# Side-chain swaps in a minibinder against a Lactococcus Spx/MgsR protein

The target is an Spx/MgsR family RNA polymerase-binding regulatory protein from Lactococcus.

Target sequence: MSDEVIKVYYSVGRKSATVRKLEKWFQMHQMEYQLLTFGSLTQKELLNILYLTDQGFSDIIRSKIKNPSLNKLLNQAIDKYTVPEMLDFLLEHHYLLKSPIAIKDHKLQIGYNEEELRQFIHRERRIVEQRYHFSQ

Starting binder: DDEKEAIEKLKEKFEEAIEKFEELADDFDDDYDEDDFLILANQFERTYRKLLALVKANNSPVAEEVEKEGEKAIEKFEKLYERFEDEEDEDD

Predicted structure:
């Protein structure tokens, strides 16, 4: 119960270089994580992710969708759907989500950002490392 | 009964998805639309997860086979995706 590992969600068929960089970062820092596909998400889990974002849906939906039919589908959903309906839509079309998404407790990381990933390091150690990086 | 029919229908859809994926892999071309590939992967995973949940809920003897084949197919999708990957083309 209190021993939950970091969960890293990604889009099936889209295990990108960013996902591999995130894995390497966790491995380098000797952190345990569980790699999961978005297909294993529930609506409750996606809602929890949304709650942890700063800007809501815009933080978790891909911004670079080149396919015109998908853009049209997404824009129609954005114009039409309530929050529960949008969650169900994204679970059905989870390739529209940014990938990867790492979560543990109340900590959330979308994509790869080395400074933001420090949030997963033990609190005391994280503070010391930030000060050293800033001094260099 | 009704549950067995539902399992068999989903199993047929699952096998059809695997066949469509194998045809894609045989005809795979670097010009293939990445989003069409990702849509196929999404449709496969939804079918796989529904079938797996159903067979587990009914204690079906095929649950282990379904999971094995589903995870194998996901791995194959991931290997093919590496060919579309131009760099890190996602927003963070």

All structures and binding effects here were predicted computationally, not measured.

## Round 1

Relative to the starting design, the first baseline, Asp35Met, Ile39Leu, Arg46Lys and Asp92Met together were predicted to weaken binding. No reliable complex emerged. The binder's Asp35, in helix 2, had formed a salt bridge with target Arg62 and a hydrogen bond to the target's Asn67 backbone. Methionine's side chain can make neither, a plausible cause, though the other swaps may have contributed.

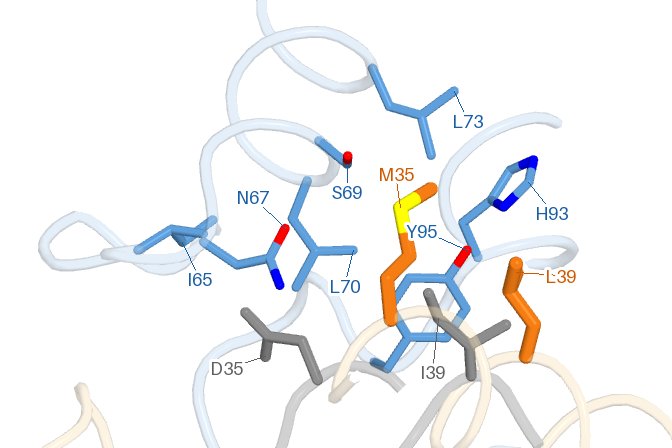
Asp35Met and Ile39Leu near target Asn67, Leu70 and Tyr95, with old side chains gray, new ones orange and target residues blue. Throughout, dashed lines are the polar contacts of just the one model drawn; the description keeps to bonds found in a majority of the models.

## Round 2

With Glu45Lys, Arg46Met and Arg49Glu, the binder was expected to bind far less tightly. The model could not place it with confidence. In helix 2, Glu45 had hydrogen-bonded to target Thr37, His94 and the Gly39 backbone, and Arg49 to that same Thr37. Reversing both charges may have broken this network, particularly as lysine cannot accept hydrogen bonds.

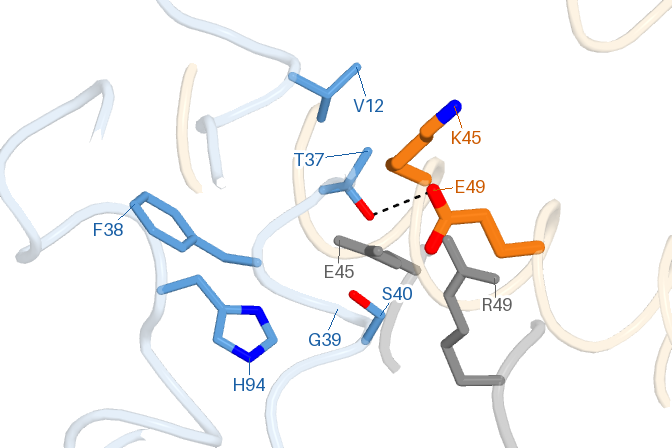
Glu45Lys and Arg49Glu near target Thr37, Gly39 and His94.

## Round 3

Ile39Val, Asn42Ala, Glu85Leu and Asp92Asn — predicted call: worse. The binding arrangement became uncertain. The swaps shortened Ile39 against target Leu70 and Tyr95, removed the Asn42 amide beside target His94, and took away the charge pairing Glu85 with target Arg20. Their effects could not be separated.

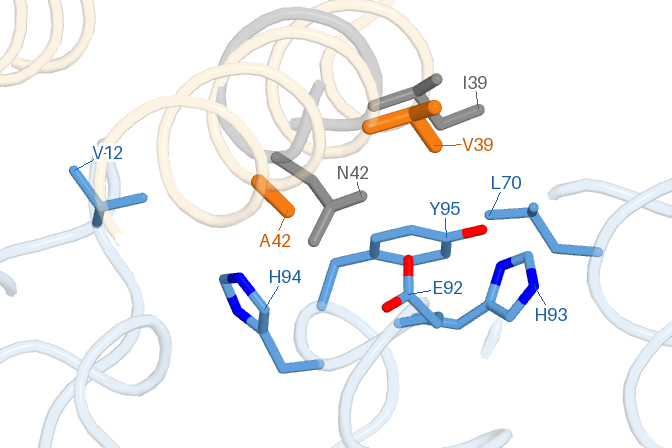
Asn42Ala and Ile39Val near target Leu70, His94 and Tyr95.

## Round 4

Compared with the baseline, Glu45Asp, Glu78Asn and Glu90Ala were predicted to improve binding, and all were carried forward. Asp45 kept the hydrogen bonds to target Thr37 and the Gly39 backbone, while resting against target His94 instead of bonding to it. In helix 3, Asn78 retained the bond to target Tyr10 and added one to the target's Gly13 backbone, plausibly because an amide can donate as well as accept. Ala90 only grazed the target. The shorter polar side chains may have fitted better, but neither was tested alone.

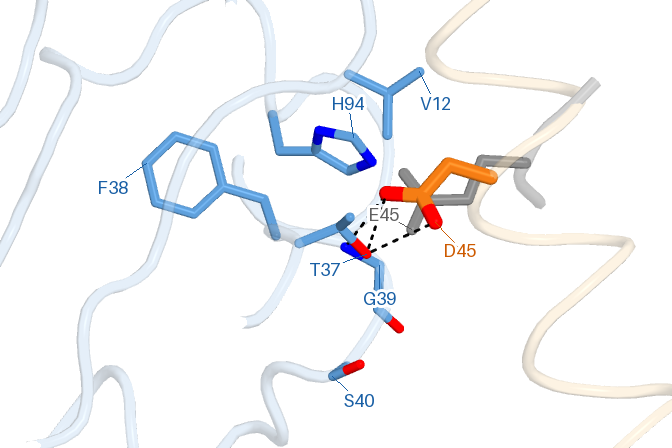
Glu45Asp near target Val12, Thr37, Gly39 and His94.

## Round 5

With Phe37Leu and Asn78Gln, binding was expected to be much weaker. Leu37 lost the contact that the ring had made with target Gly13. Gln78 merely brushed target Tyr10 and Val12, giving up asparagine's hydrogen bonds. Both swaps loosened the hold on the same target loop, so either could have been responsible.

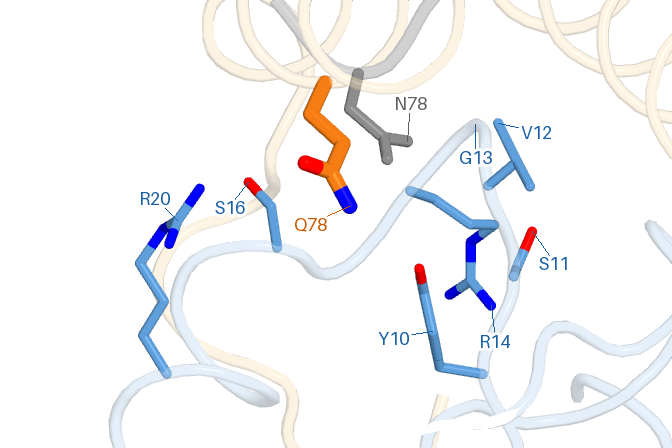
Asn78Gln near target Tyr10, Val12 and Gly13.

## Round 6

Asp45Asn, Tyr81Glu, Glu85Gln and Asp91Met — predicted call: far worse. No dependable structure of the complex emerged. The binder lost the charge at 45, the charge facing target Arg20 at 85, and the helix 3 ring at 81 that had lain along the target's Gly13 to Ser16. Any of these could have mattered.

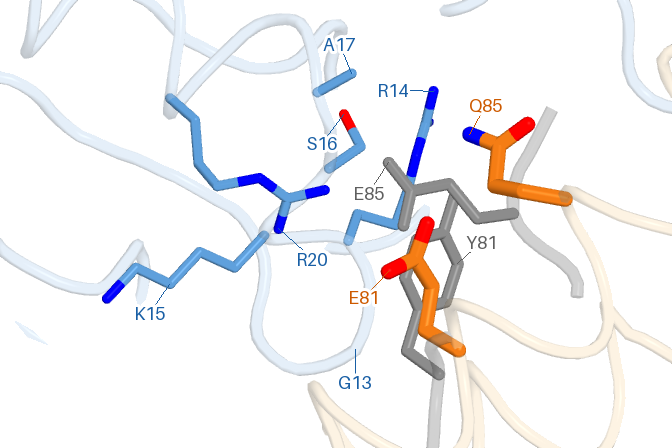
Tyr81Glu and Glu85Gln near target Gly13, Arg14, Ser16 and Arg20.

## Round 7

Against the baseline, Asn42Ala and Arg46Ile strengthened predicted binding, and both were kept. Ala42 gave up asparagine's hydrogen bonds but still sat against target His94 and Tyr95. Ile46 lost a salt bridge to target Glu92 and a bond to the target's Leu91 backbone, yet stayed against target Glu92 and His94.

Exposed polar contacts compete with water, so compact nonpolar packing may have been worth more here. Asn42Ala had also been in round 3, suggesting that its companion swaps, or the earlier baseline, explained that loss.

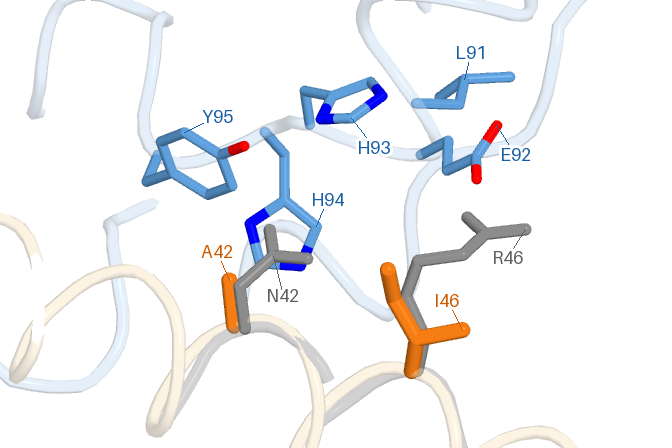
Asn42Ala and Arg46Ile near target Glu92, His94 and Tyr95.

## Round 8

With Arg49Val and Glu82Asp, the binder was expected to bind about as tightly, so the baseline stood. Val49 lost the hydrogen bond to target Thr37 but still touched target Gly39. Asp82 preserved the salt bridge to target Arg20, and Asp45 gained a bond to target His94. Arginine at 49 therefore looked dispensable.

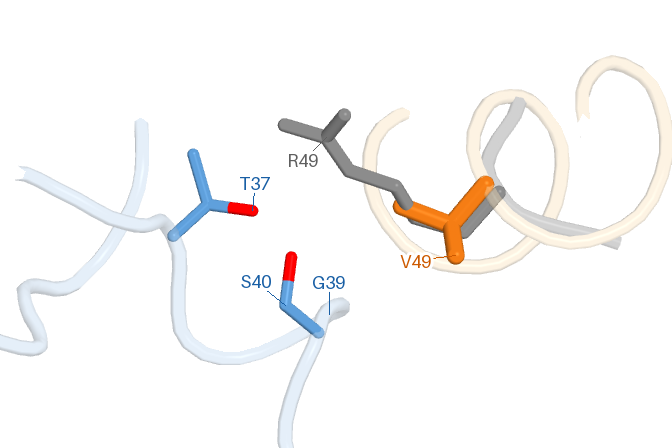
Arg49Val near target Thr37, Gly39 and Ser40.

## Round 9

Ile39Met, Ala41Ile and Asp92Leu — predicted call: worse. Met39 still reached target Tyr95 but no longer target Leu70. Ile41 touched target Val12 as alanine had, while the binder's Phe37 came away from target Gly13, possibly through crowding. A new bond from the Leu92 backbone to target Ser63 apparently did not compensate.

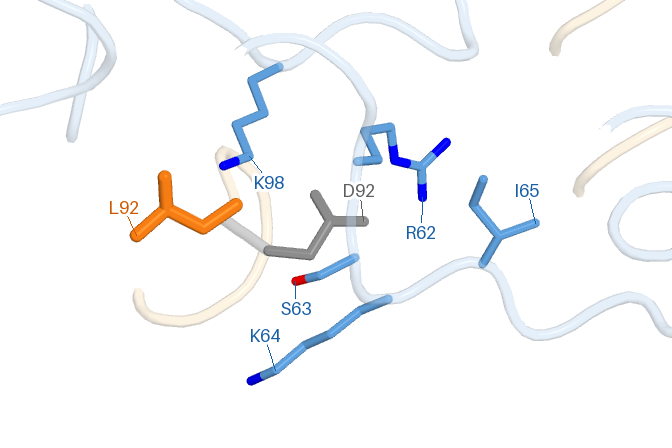
Asp92Leu near target Arg62, Ser63 and Lys64.

## Round 10

Relative to the baseline, Leu38Met, Tyr81Arg, Asp91Tyr and Asp92Gly were predicted to reduce affinity. Met38 kept leucine's contacts with target Gly13 and Arg14, whereas Arg81 retained only the former. The swaps also added positive charge and removed tail acids near a basic target surface, which may have been unfavorable.

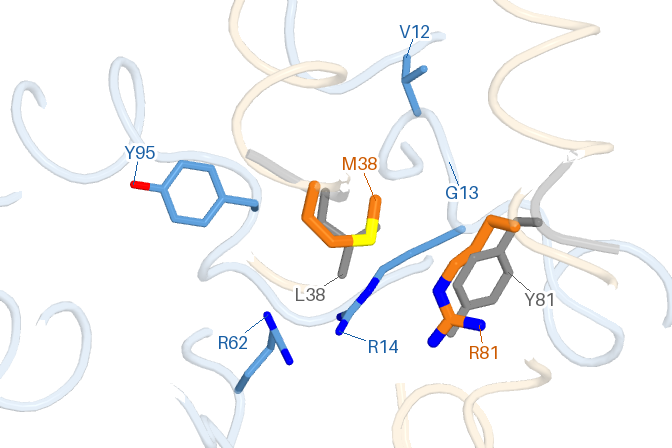
Leu38Met and Tyr81Arg near target Gly13 and Arg14.

## Round 11

With Ala42Pro, Asp45Asn, Asn78Phe and Glu88Thr, the binder was expected to bind far more weakly. Its position on the target was unresolved. Proline tends to disrupt a helix, and phenylalanine cannot reproduce Asn78's hydrogen bonds to target Tyr10 and Gly13. Asp45Asn again accompanied a large loss, but with too many other suspects to take the blame.

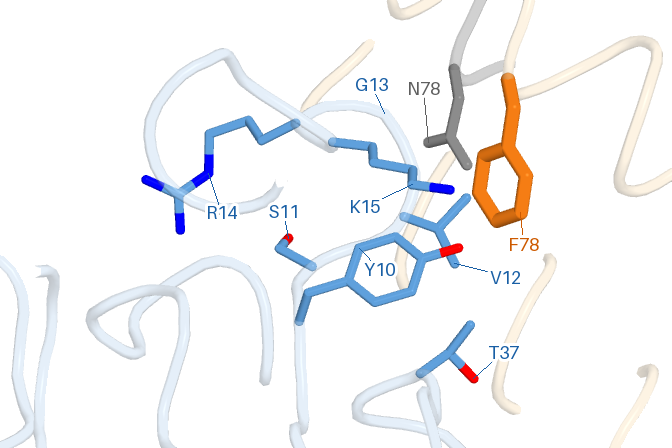
Asn78Phe near target Tyr10, Gly13 and Lys15, with the variant laid onto the earlier design's pose.

## Round 12

Ala41Gln, Asp86Glu and Glu88Met — predicted call: far worse. Gln41 stayed against target Val12 and gained a hydrogen bond to the target's Gly13 backbone, but the binder's Phe37 lost its contact with that glycine. Positions 86 and 88 made no lasting contact before or after. As in round 9, a larger residue at 41 may have displaced the ring, though the contacts hardly explained so large a drop.

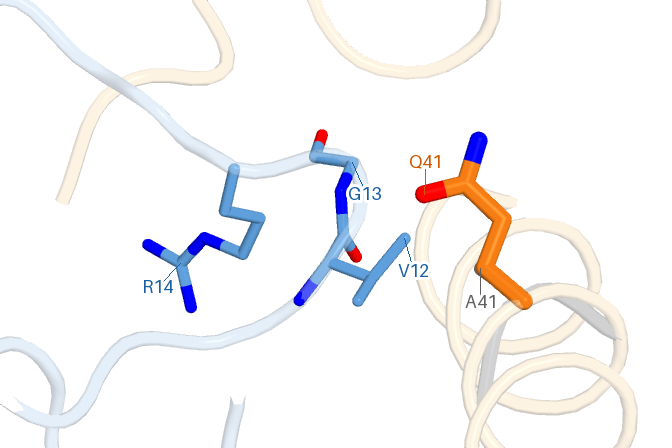
Ala41Gln near target Val12, Gly13 and Arg14.

## Round 13

Compared with the baseline, Asp2Ser, Phe37Tyr, Arg49Gln and Glu75Ala gave tighter predicted binding, and this became the new baseline. Tyr37 kept a ring on target Gly13. Gln49 preserved the hydrogen bond to target Thr37 and touched target Ser40 as well as Gly39. Asp45 gained a bond to target His94, although Glu82 lost its salt bridge to target Arg20. Ser2 and Ala75 made no persistent contact. A neater fit around target Thr37 was one possible explanation, but no swap was isolated.

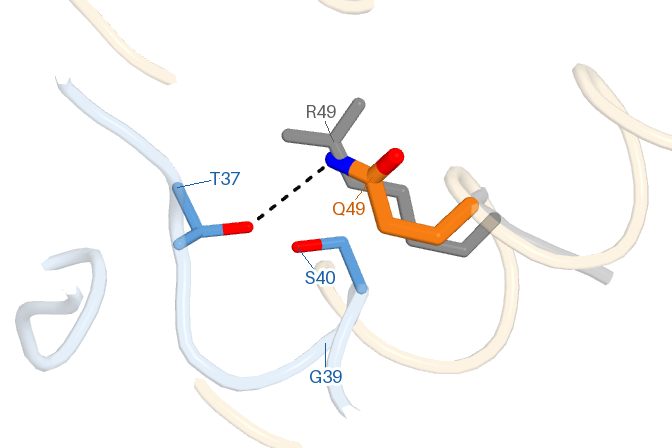
Arg49Gln near target Thr37, Gly39 and Ser40.

## Round 14

With Asp33Thr, Asp35Phe, Phe77Leu and Asp89Glu, binding was expected to weaken. Phe35 lay against target Ile65, Asn67 and Leu70 but lost the salt bridge to target Arg62 and the bond to the target's Asn67 backbone. Leu77 only skimmed target Gly13, where phenylalanine had packed. Those losses seemingly outweighed a new salt bridge from Glu89 to target Lys64.

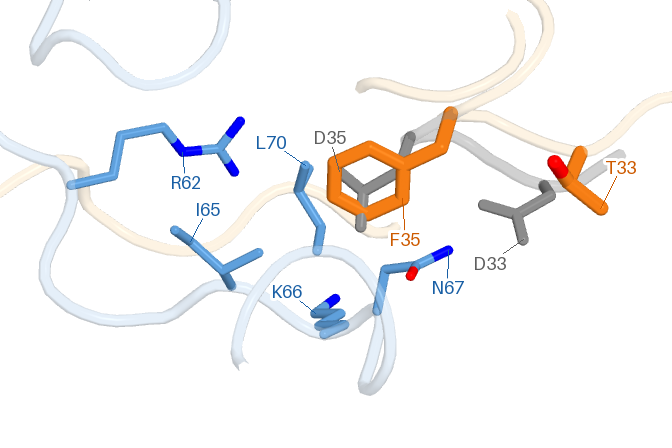
Asp35Phe and Asp33Thr near target Arg62, Ile65, Asn67 and Leu70.

## Round 15

Val66Phe and Asn78Gln — predicted call: far worse. Gln78 held on to target Tyr10 and Lys15 but lost the hydrogen bond to the target's Gly13 backbone. Position 66 had no stable target contact either way, so any harm from phenylalanine was presumably indirect, perhaps through the binder's own packing.

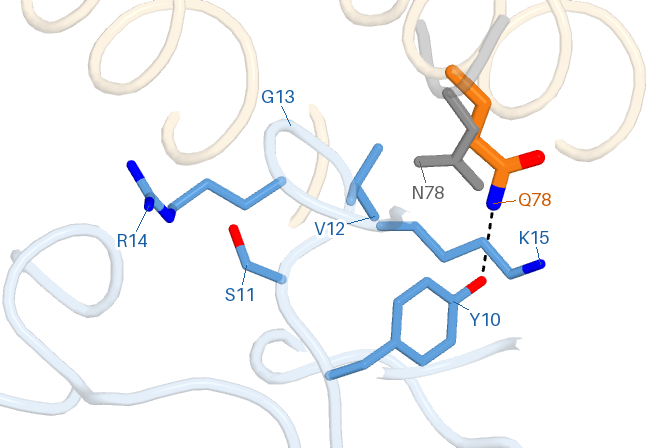
Asn78Gln near target Tyr10, Gly13 and Lys15.

## Round 16

Against the baseline, Asn78Gln and Glu85Leu were predicted to weaken binding. Gln78 touched target Lys15 but made neither of asparagine's hydrogen bonds. Leu85, in the tail, lost glutamate's salt bridge to target Arg20, its bond to the target's Ala17 backbone and its contact with target Ser16. A hydrocarbon side chain seemed poorly matched to this polar patch.

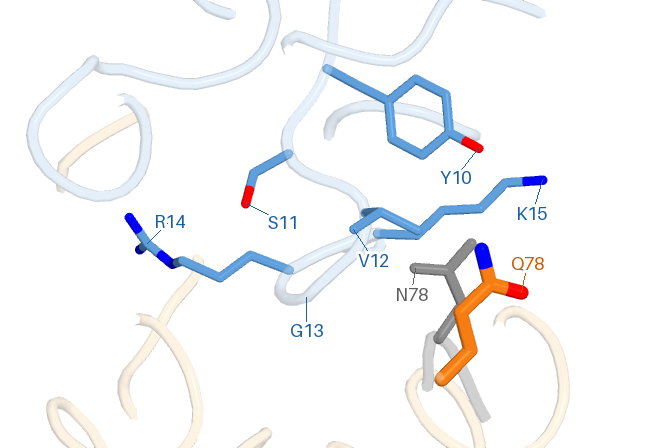
Asn78Gln near target Tyr10, Val12, Gly13 and Lys15.

## Round 17

With Ala41Phe, Asp45Val, Ile74Ser and Asp92Glu, the binder was expected to bind much less tightly. No trustworthy complex was obtained. Binder positions 41, 45 and 74 had all touched target Val12. The swaps added bulk at the first, removed side-chain hydrogen bonding at the second and stripped hydrophobic surface from the third, plausibly dismantling that site.

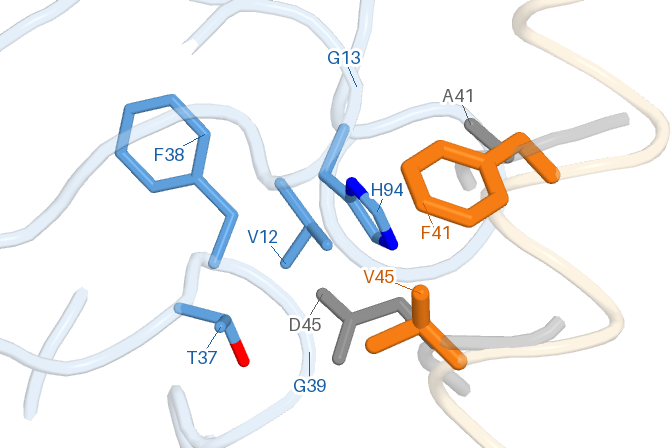
Asp45Val and Ala41Phe near target Val12, Thr37, Gly39 and His94.

## Round 18

Asp1Pro and Asn78Gln — predicted call: worse. Position 1 had no lasting target contact, making this the cleanest test of position 78. Gln78 bonded to target Tyr10 but not to the target's Gly13 backbone, and the binder's Ala41 left target Val12. Every Gln78 variant lacked that backbone bond, suggesting that the extra methylene misplaced the amide.

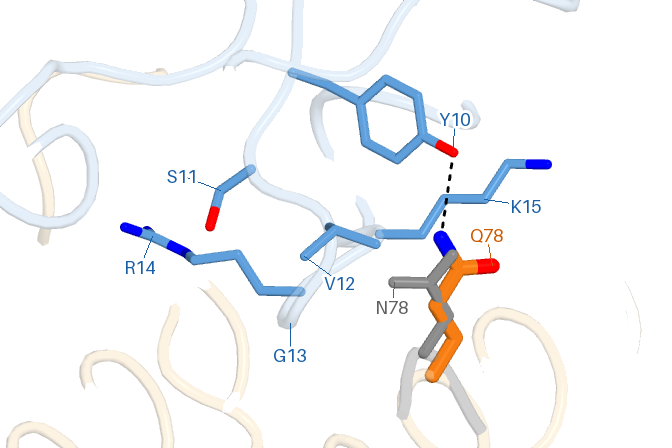
Asn78Gln near target Tyr10, Val12 and Gly13.

## The best design and what the target wants

The round 13 design was best overall, with a confidently modelled interface and far better predicted binding than the start. It carried Asp2Ser, Phe37Tyr, Asn42Ala, Glu45Asp, Arg46Ile, Arg49Gln, Glu75Ala, Glu78Asn and Glu90Ala.

Final binder: DSEKEAIEKLKEKFEEAIEKFEELADDFDDDYDEDDYLILAAQFDITYQKLLALVKANNSPVAEEVEKEGEKAIAKFNKLYERFEDEEDADD

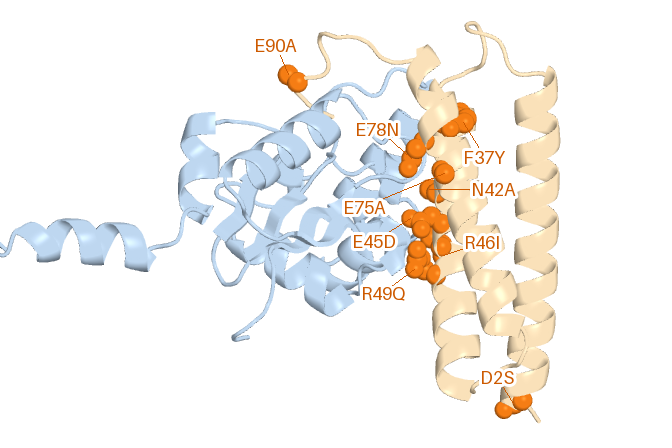
The final complex, with the target pale blue, the binder pale orange and side chains that differ from the start as orange spheres.

The predictions favored short, well-placed polar side chains at the center: Asp45 for target Thr37, Gly39 and His94, and Asn78 for target Tyr10 and Gly13. Around the target's Val12 to Arg14, they favored rings at binder positions 37, 77 and 81, hydrophobic Leu38 and Ile74, and a small Ala41. Nonpolar Ile39, Ala42 and Ile46 suited the target surface formed by Leu70, Glu92, His94 and Tyr95. Asp35 and Glu85 supplied acids for target Arg62 and Arg20, while position 49 looked more tolerant, with glutamine in the best design.

Most swaps came in groups, so these preferences remain inferences. The predictions argued against lengthening Asn78, enlarging Ala41, removing the acids at 35, 45 or 85, and replacing the rings beside target Gly13 with nonaromatic side chains.